Student: The target is the epsilon subunit of ATP synthase F1 from an unclassified Candidatus Pelagibacterales bacterium: MSDLFNFSVVTPEQTYLDGEASMVVVPGIEGDIGFLANHANIITSLRPGTIVVTSDKDTNSFNVEKGFVKFSENKLLVVAEGIVSE

The starting binder is an antibody Fv: VH: QVQLVQSGGGVVQPRRSLRLSCAASGFTFSSKDMHWVRQAPGKGLEWVAVILNDGSLSYYADSVKGRFTVSRDNSKNTLYLQMNSLRAEDTSVYYCAREGPLDPKTKGWTLVLDTWGQGTLVTVSS VL: QPVLTQPPSASGSPGQRVTISCSGSSSNIGVLLVNWYQQLPGTAPKLLIYSNNKRPSGVPDRFSGSKSGTSASLAISGLQSEDEAVYYCAALDVSLITEEVFGGGTKLTVL

Co-folded model of the target and the binder:
Amino acid sequence: MSDLFNFSVVTPEQTYLDGEASMVVVPGIEGDIGFLANHANIITSLRPGTIVVTSDKDTNSFNVEKGFVKFSENKLLVVAEGIVSE
Amino acid sequence: QVQLVQSGGGVVQPRRSLRLSCAASGFTFSSKDMHWVRQAPGKGLEWVAVILNDGSLSYYADSVKGRFTVSRDNSKNTLYLQMNSLRAEDTSVYYCAREGPLDPKTKGWTLVLDTWGQGTLVTVSS
Amino acid sequence: QPVLTQPPSASGSPGQRVTISCSGSSSNIGVLLVNWYQQLPGTAPKLLIYSNNKRPSGVPDRFSGSKSGTSASLAISGLQSEDEAVYYCAALDVSLITEEVFGGGTKLTVL
Repeated sequence: MSDLFNFSVVTPEQTYLDGEASMVVVPGIEGDIGFLANHANIITSLRPGTIVVTSDKDTNSFNVEKGFVKFSENKLLVVAEGIVSE
Repeated sequence: QVQLVQSGGGVVQPRRSLRLSCAASGFTFSSKDMHWVRQAPGKGLEWVAVILNDGSLSYYADSVKGRFTVSRDNSKNTLYLQMNSLRAEDTSVYYCAREGPLDPKTKGWTLVLDTWGQGTLVTVSS
Repeated sequence: QPVLTQPPSASGSPGQRVTISCSGSSSNIGVLLVNWYQQLPGTAPKLLIYSNNKRPSGVPDRFSGSKSGTSASLAISGLQSEDEAVYYCAALDVSLITEEVFGGGTKLTVL
């Protein structure tokens, strides 16, 4: 059983995606970052690339053009622009 | 009830130091990122600093970087701002504030300061 | 200069509707959510509107927020004398990681 953490993806118009995940992989400017529950605190910018969200038994992905992520309080915030579903 | 009670202000000469305190109650302090925001007399709000919930990372406005240090003692539910090398332009009311989602139905991240302390006046005067 | 631009003052008579504007850029309001704070005279700021248009518990529904493009707006209907305060818009800026940027504030006078 994988531990869960809350996440949000925020766009100019609304909260784009909100939920719980066991893993989120983001395209950080210094390389891909995989987040698990109780990950160390980090704030970093995103490069264009794919975000992969794993929750329960499902895996979802979508592309972003730019933004940043913050992991703190066992929560992940993705602030993103240019989201394109795959 | 959620509460932030501030102390430690006063009148101080330039290039001296002062330490502000912000005592938290009514919530799990160690689960929340905490901020300092200041307001010069007759002016608007200016963000000063943030410290993440576990104290591992801190970020500062350029105007105070290198002079101010934010810290927290999660065992005492207390947030601090150490202000060194004070300047006249640092004269302000200093507010501590809690970051977080305030609506239980808004899961995930809402980047907002939902609870503020009462403010502490710091006057830097010769 | 504040990153977000607000008119320095606004006014209205009791019962009227007043709108306070907030102008930003593509790096903040254009891509991120807007919050509004109310500061009554002699008091600390208080959260009034978050996530563009949501009200915390205890804030009357005569306060409403909206966002279009790089601008946001706070509307107050049924204006009351107790609404006399300074109103600040705020947003995160993608170029200023972790920092909430504020507008310069709008002093609302109830005539």

Where do they meet?

Tutor: The heavy chain (HC) reaches the target's Asn41, Ile43, Lys70, Glu73 and Leu77, while the light chain (LC) covers Val10, Pro12, Phe68 and Val79. Numbering runs sequentially along each chain, and residues without HC or LC are the target's. Structures and binding effects alike are computed rather than measured, reflecting how a prediction model judges the interface.

Student: Take HC leucine 52 to phenylalanine with LC valine 94 to leucine. HC Leu52 rests on Asn41, and LC Val94 grazes Phe68 and Val79.

Tutor: The calculation disfavors this mutant against the starting design, our baseline. No reliable pose emerges. Both side chains grow, so crowding is plausible.

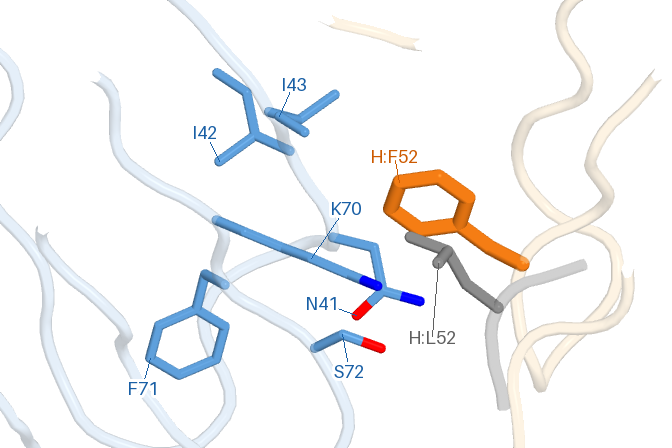
HC leucine 52 to phenylalanine near Asn41, Ile43 and Lys70, with the old side chain gray, the new one orange and target residues blue. Each close-up shows one of several predicted models, with close polar atoms joined by dashes; the discussion ignores those that don't recur across predictions.

Student: What about LC glycine 30 to aspartate with LC leucine 92 to serine? The glycine brushes Pro12, and the leucine lies against Phe68.

Tutor: The predicted effect is negative, with the binding position uncertain. Serine may cover the aromatic ring poorly, or aspartate may sit badly beside nonpolar Pro12.

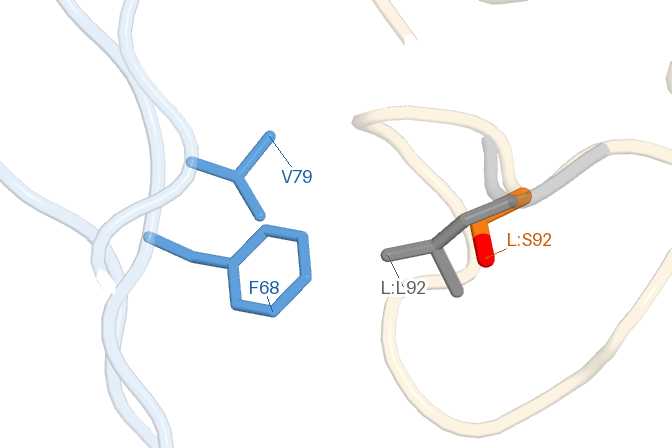
LC leucine 92 to serine, overlaid on the earlier pose, with Phe68 and Val79.

Student: And HC aspartate 54 to glutamate with HC glycine 108 to proline? HC Asp54 hydrogen-bonds to Asn41, and the glycine's backbone to Asp18.

Tutor: Together they are predicted to impair binding, and the model cannot place the antibody confidently. Glutamate may overreach its partner, while proline restricts the loop and lacks a backbone NH.

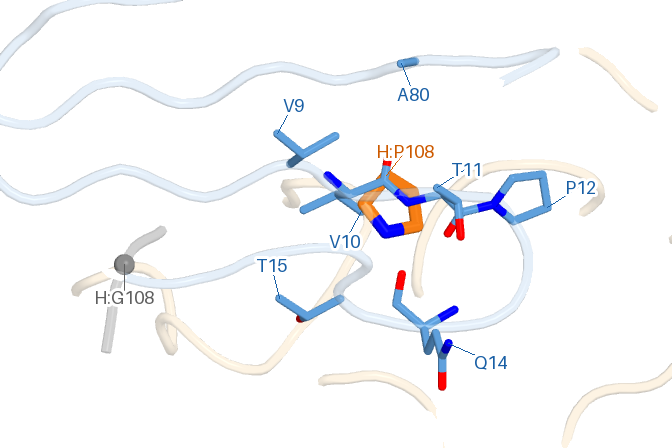
HC glycine 108 to proline, overlaid on the earlier pose, with Val10, Pro12 and Thr15.

Student: Consider LC asparagine 52 to leucine and LC isoleucine 97 to aspartate. The asparagine has no steady contact; the isoleucine leans on Ile43.

Tutor: That is predicted to be neutral, so the baseline stays. LC Leu52 also lacks steady contact, LC Asp97 only skims Phe68, and HC Gly108 loses its bond to Asp18. Neither lost contact seems essential in this pose.

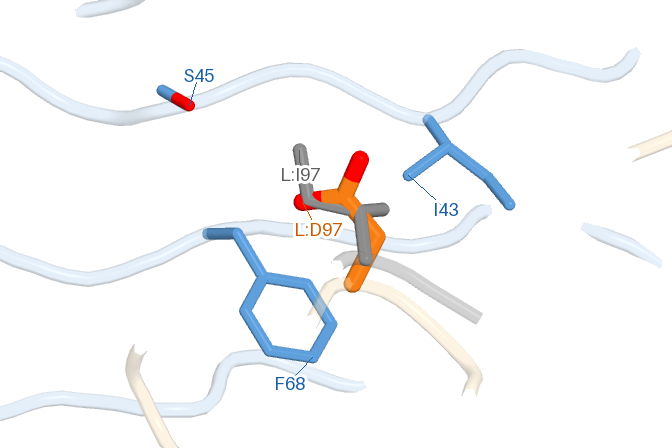
LC isoleucine 97 to aspartate, with Ile43, Ser45 and Phe68.

Student: How about HC aspartate 54 to glycine, at that Asn41 bond, plus HC tyrosine 59 to isoleucine, where the ring meets Ile43?

Tutor: These are predicted to be deleterious, leaving no dependable pose. Both replacements of HC Asp54 fare poorly, so its particular reach may matter, though each comes with another mutation.

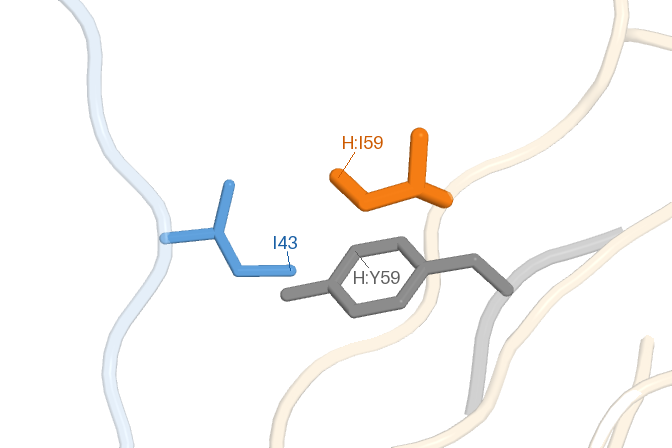
HC tyrosine 59 to isoleucine beside Ile43.

Student: Suppose we combine HC serine 56 to phenylalanine with LC leucine 32 to histidine. The serine lightly touches Asn41, and the leucine sits on Val79.

Tutor: The pair is disfavored by the calculation, and its placement is unresolved. Histidine may be too polar for that hydrophobic surface, or phenylalanine too bulky near Asn41.

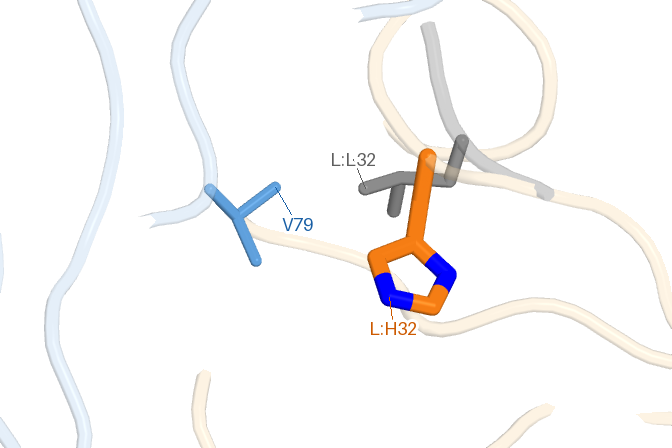
LC leucine 32 to histidine beside Val79.

Student: And LC leucine 32 to phenylalanine, at the same Val79 contact, with HC leucine 102 to glutamine, where there is no steady contact?

Tutor: This is predicted to improve binding greatly and becomes the baseline. LC Phe32 covers Val10 and Leu77, and HC Gln102 lies against Lys75. The pose shifts: HC Asp33 trades Lys70, Ser72 and Glu73 for a hydrogen bond to Asn41, HC Lys32 forms a salt bridge with Glu73, and HC Leu52 meets Ile42. A nonpolar ring plausibly suits this patch better than histidine, but either mutation could drive the gain.

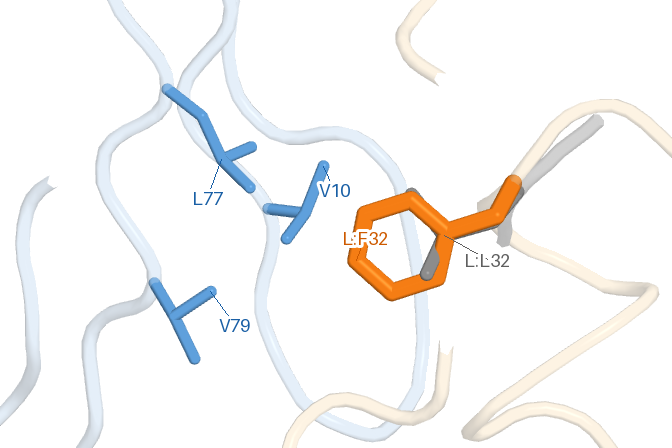
LC leucine 32 to phenylalanine, with the earlier binder overlaid on the mutant's pose, beside Val10, Leu77 and Val79.

Student: What of HC tryptophan 109 to glutamate with LC valine 31 to alanine? The tryptophan spans Lys70, Ser72, Lys75, Leu76 and Leu77; the valine contacts Val10 and Gln14.

Tutor: The predicted effect is strongly negative, with no trustworthy pose. Despite the nearby lysines, this surface probably needs a ring against their hydrocarbon stems and the leucines. Alanine also offers Val10 less cover.

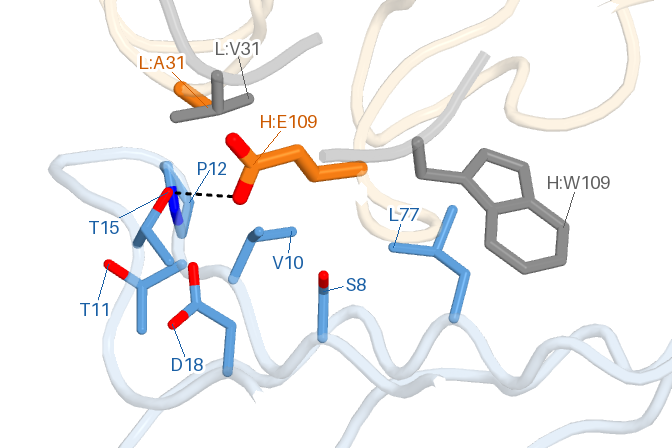
HC tryptophan 109 to glutamate and LC valine 31 to alanine, with Val10, Asp18 and Leu77.

Student: Now HC tyrosine 59 to leucine with HC glutamate 99 to serine. The tyrosine touches Ile43 and hydrogen-bonds to its backbone; the glutamate forms a salt bridge with Lys70.

Tutor: The calculation strongly disfavors them. HC Leu59 keeps the packing without the bond, and HC Ser99 merely grazes Glu73. New contacts from HC Leu57 to Ile43 and HC Lys107 to Asp18 apparently cannot offset those polar losses.

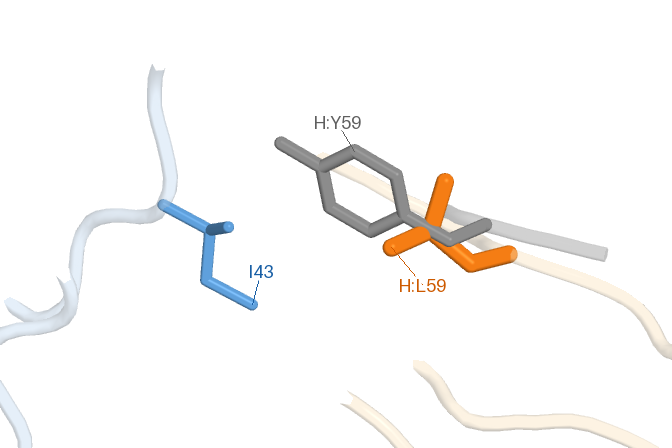
HC tyrosine 59 to leucine beside Ile43.

Student: How do HC proline 101 to serine and HC tryptophan 109 to phenylalanine fare? The proline brushes Glu73, and the tryptophan covers the stretch from Lys70 to Leu77.

Tutor: They are predicted to be neutral and are not kept. HC Ser101 hydrogen-bonds to Glu73, while HC Phe109 retains the packing except on Ser72. A smaller ring seems sufficient, although opposing effects could cancel.

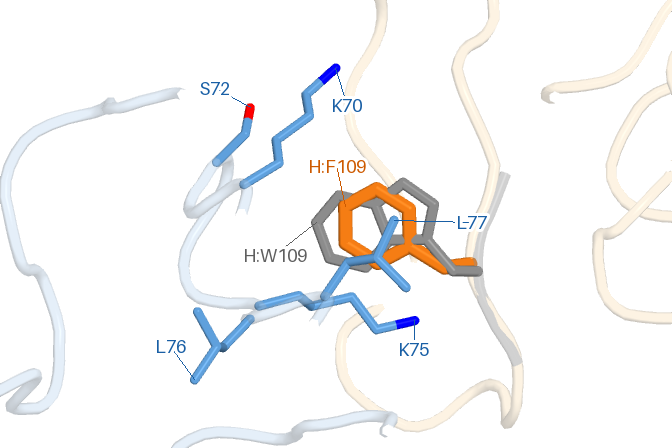
HC tryptophan 109 to phenylalanine, with Lys70, Lys75 and Leu77.

Student: Take HC serine 31 to asparagine with LC serine 27 to methionine. The first skims Glu73; the second touches Pro12 and shares a backbone-to-backbone hydrogen bond with it.

Tutor: Here the predicted effect is negative. HC Asn31 still skims Glu73, and HC Lys107 gains contact with Asp18. LC Met27 touches Pro12 but loses the bond, perhaps because its bulk displaces the loop.

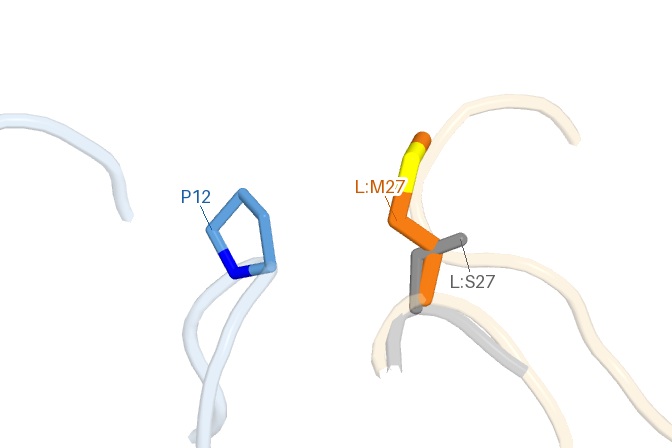
LC serine 27 to methionine beside Pro12.

Student: What about HC leucine 57 to alanine and HC threonine 106 to valine? The leucine just reaches Ile42 and Ile43, and the threonine grazes Lys75.

Tutor: This mutant is predicted to be beneficial and becomes the baseline. HC Ala57 has no steady contact, while HC Val106 hydrogen-bonds to Lys75 through its backbone. Threonine has the same backbone, so any help from valine is probably indirect, through loop shape.

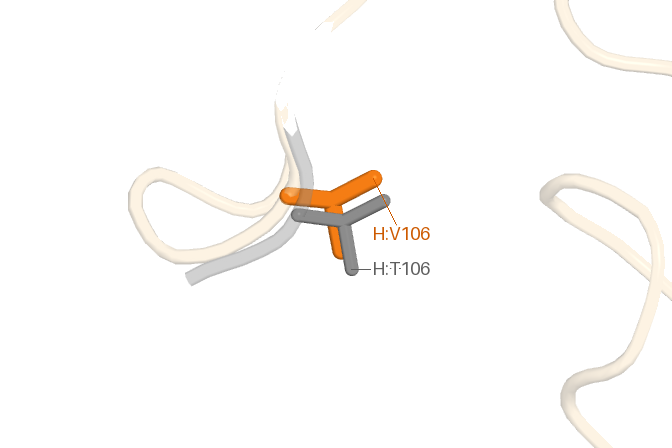
HC threonine 106 to valine, with no target residue close enough to draw.

Student: And HC lysine 32 to arginine with LC threonine 98 to serine? The lysine pairs with Glu73, and the threonine rests on Ile43.

Tutor: They are predicted to impair binding severely. HC Arg32 keeps the charge but loses the salt bridge, and LC Ser98 leaves Ile43 to hydrogen-bond with Lys70. Even conservative swaps apparently disturb the geometry here.

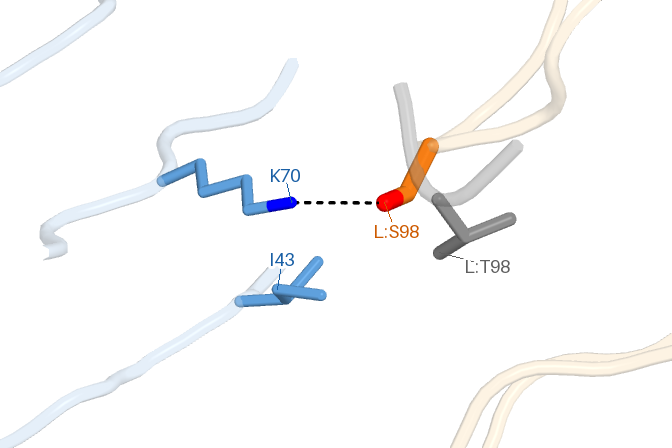
LC threonine 98 to serine, with Ile43 and Lys70.

Student: Consider HC valine 106 to lysine with LC isoleucine 97 to threonine. The valine's backbone bonds to Lys75; the isoleucine contacts Ile43 and Phe68.

Tutor: The calculation disfavors this combination. HC Lys106 keeps the bond but brings like charge near Lys75, and LC Thr97 contacts Val79 instead. Since aspartate at LC 97 is tolerated in the earlier pose, either the lysine is responsible or the isoleucine may matter more after the shift.

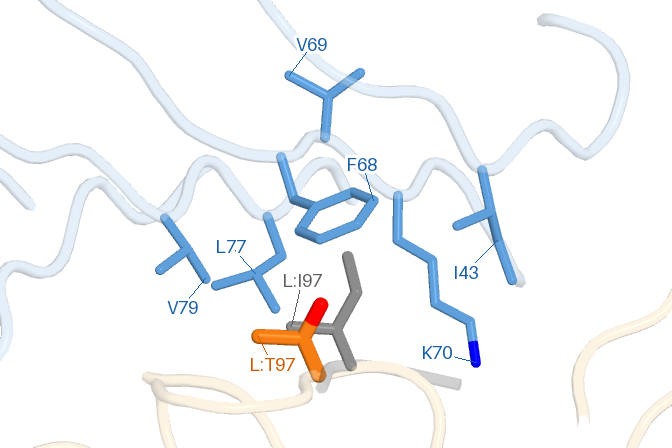
LC isoleucine 97 to threonine, with Ile43, Phe68 and Val79.

Student: What about HC tryptophan 109 to phenylalanine with LC serine 27 to glycine? The tryptophan lies on Lys70, Lys75, Leu76 and Leu77, and the serine touches and bonds to Pro12.

Tutor: The predicted effect is positive, giving a new baseline. HC Phe109 keeps those contacts, and LC Gly27 keeps the backbone bond without the packing. Glycine may ease the loop's fit, but the contacts do not explain the gain, and phenylalanine's earlier neutral result has a different partner and baseline.

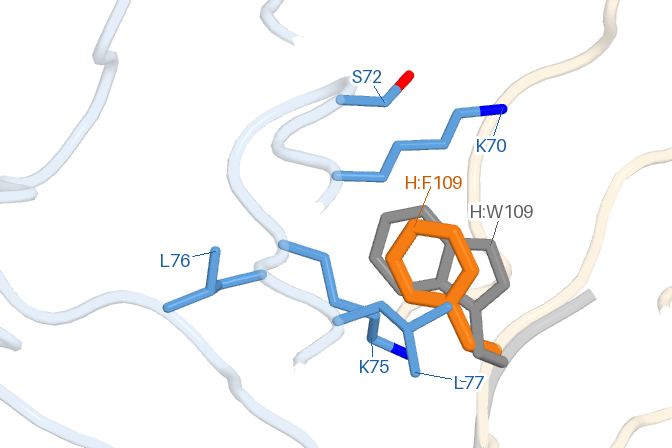
HC tryptophan 109 to phenylalanine, with Lys70, Lys75, Leu76 and Leu77.

Student: Which design is best overall?

Tutor: That one, with a confidently modelled interface and predicted binding far better than the start. It carries HC Ala57, Gln102, Val106 and Phe109, plus LC Gly27 and Phe32: VH: QVQLVQSGGGVVQPRRSLRLSCAASGFTFSSKDMHWVRQAPGKGLEWVAVILNDGSASYYADSVKGRFTVSRDNSKNTLYLQMNSLRAEDTSVYYCAREGPQDPKVKGFTLVLDTWGQGTLVTVSS VL: QPVLTQPPSASGSPGQRVTISCSGSSGNIGVFLVNWYQQLPGTAPKLLIYSNNKRPSGVPDRFSGSKSGTSASLAISGLQSEDEAVYYCAALDVSLITEEVFGGGTKLTVL

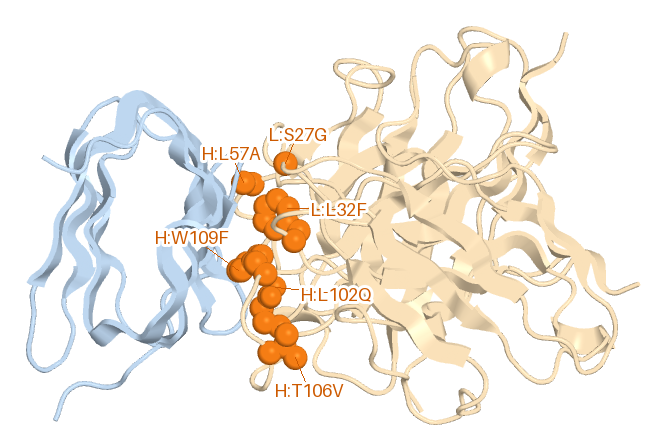
The final complex, with the target pale blue, the binder pale orange and side chains that differ from the start as orange spheres.

Student: So what does this target want?

Tutor: Paired mutations leave individual credit uncertain, but the predictions favor hydrophobic cover for the target's strands: an aromatic ring at HC 109 over Lys70 and Lys75 to Leu77, phenylalanine at LC 32 over Val10 and Leu77, and branched side chains at LC 31, 97 and 98 against Val10, Phe68 and Ile43.

They also favor well-placed polar partners: HC Glu99 for Lys70, HC Lys32 for Glu73 and HC Tyr59 for the backbone of Ile43. A small residue at LC 27 suits the bond to Pro12, while HC Gln102 and the backbone around HC Val106 engage Lys75.

They argue against charge at HC 109 or 106, bulk at LC 27, histidine at LC 32, and swaps that give up either salt bridge, even when the charge is conserved.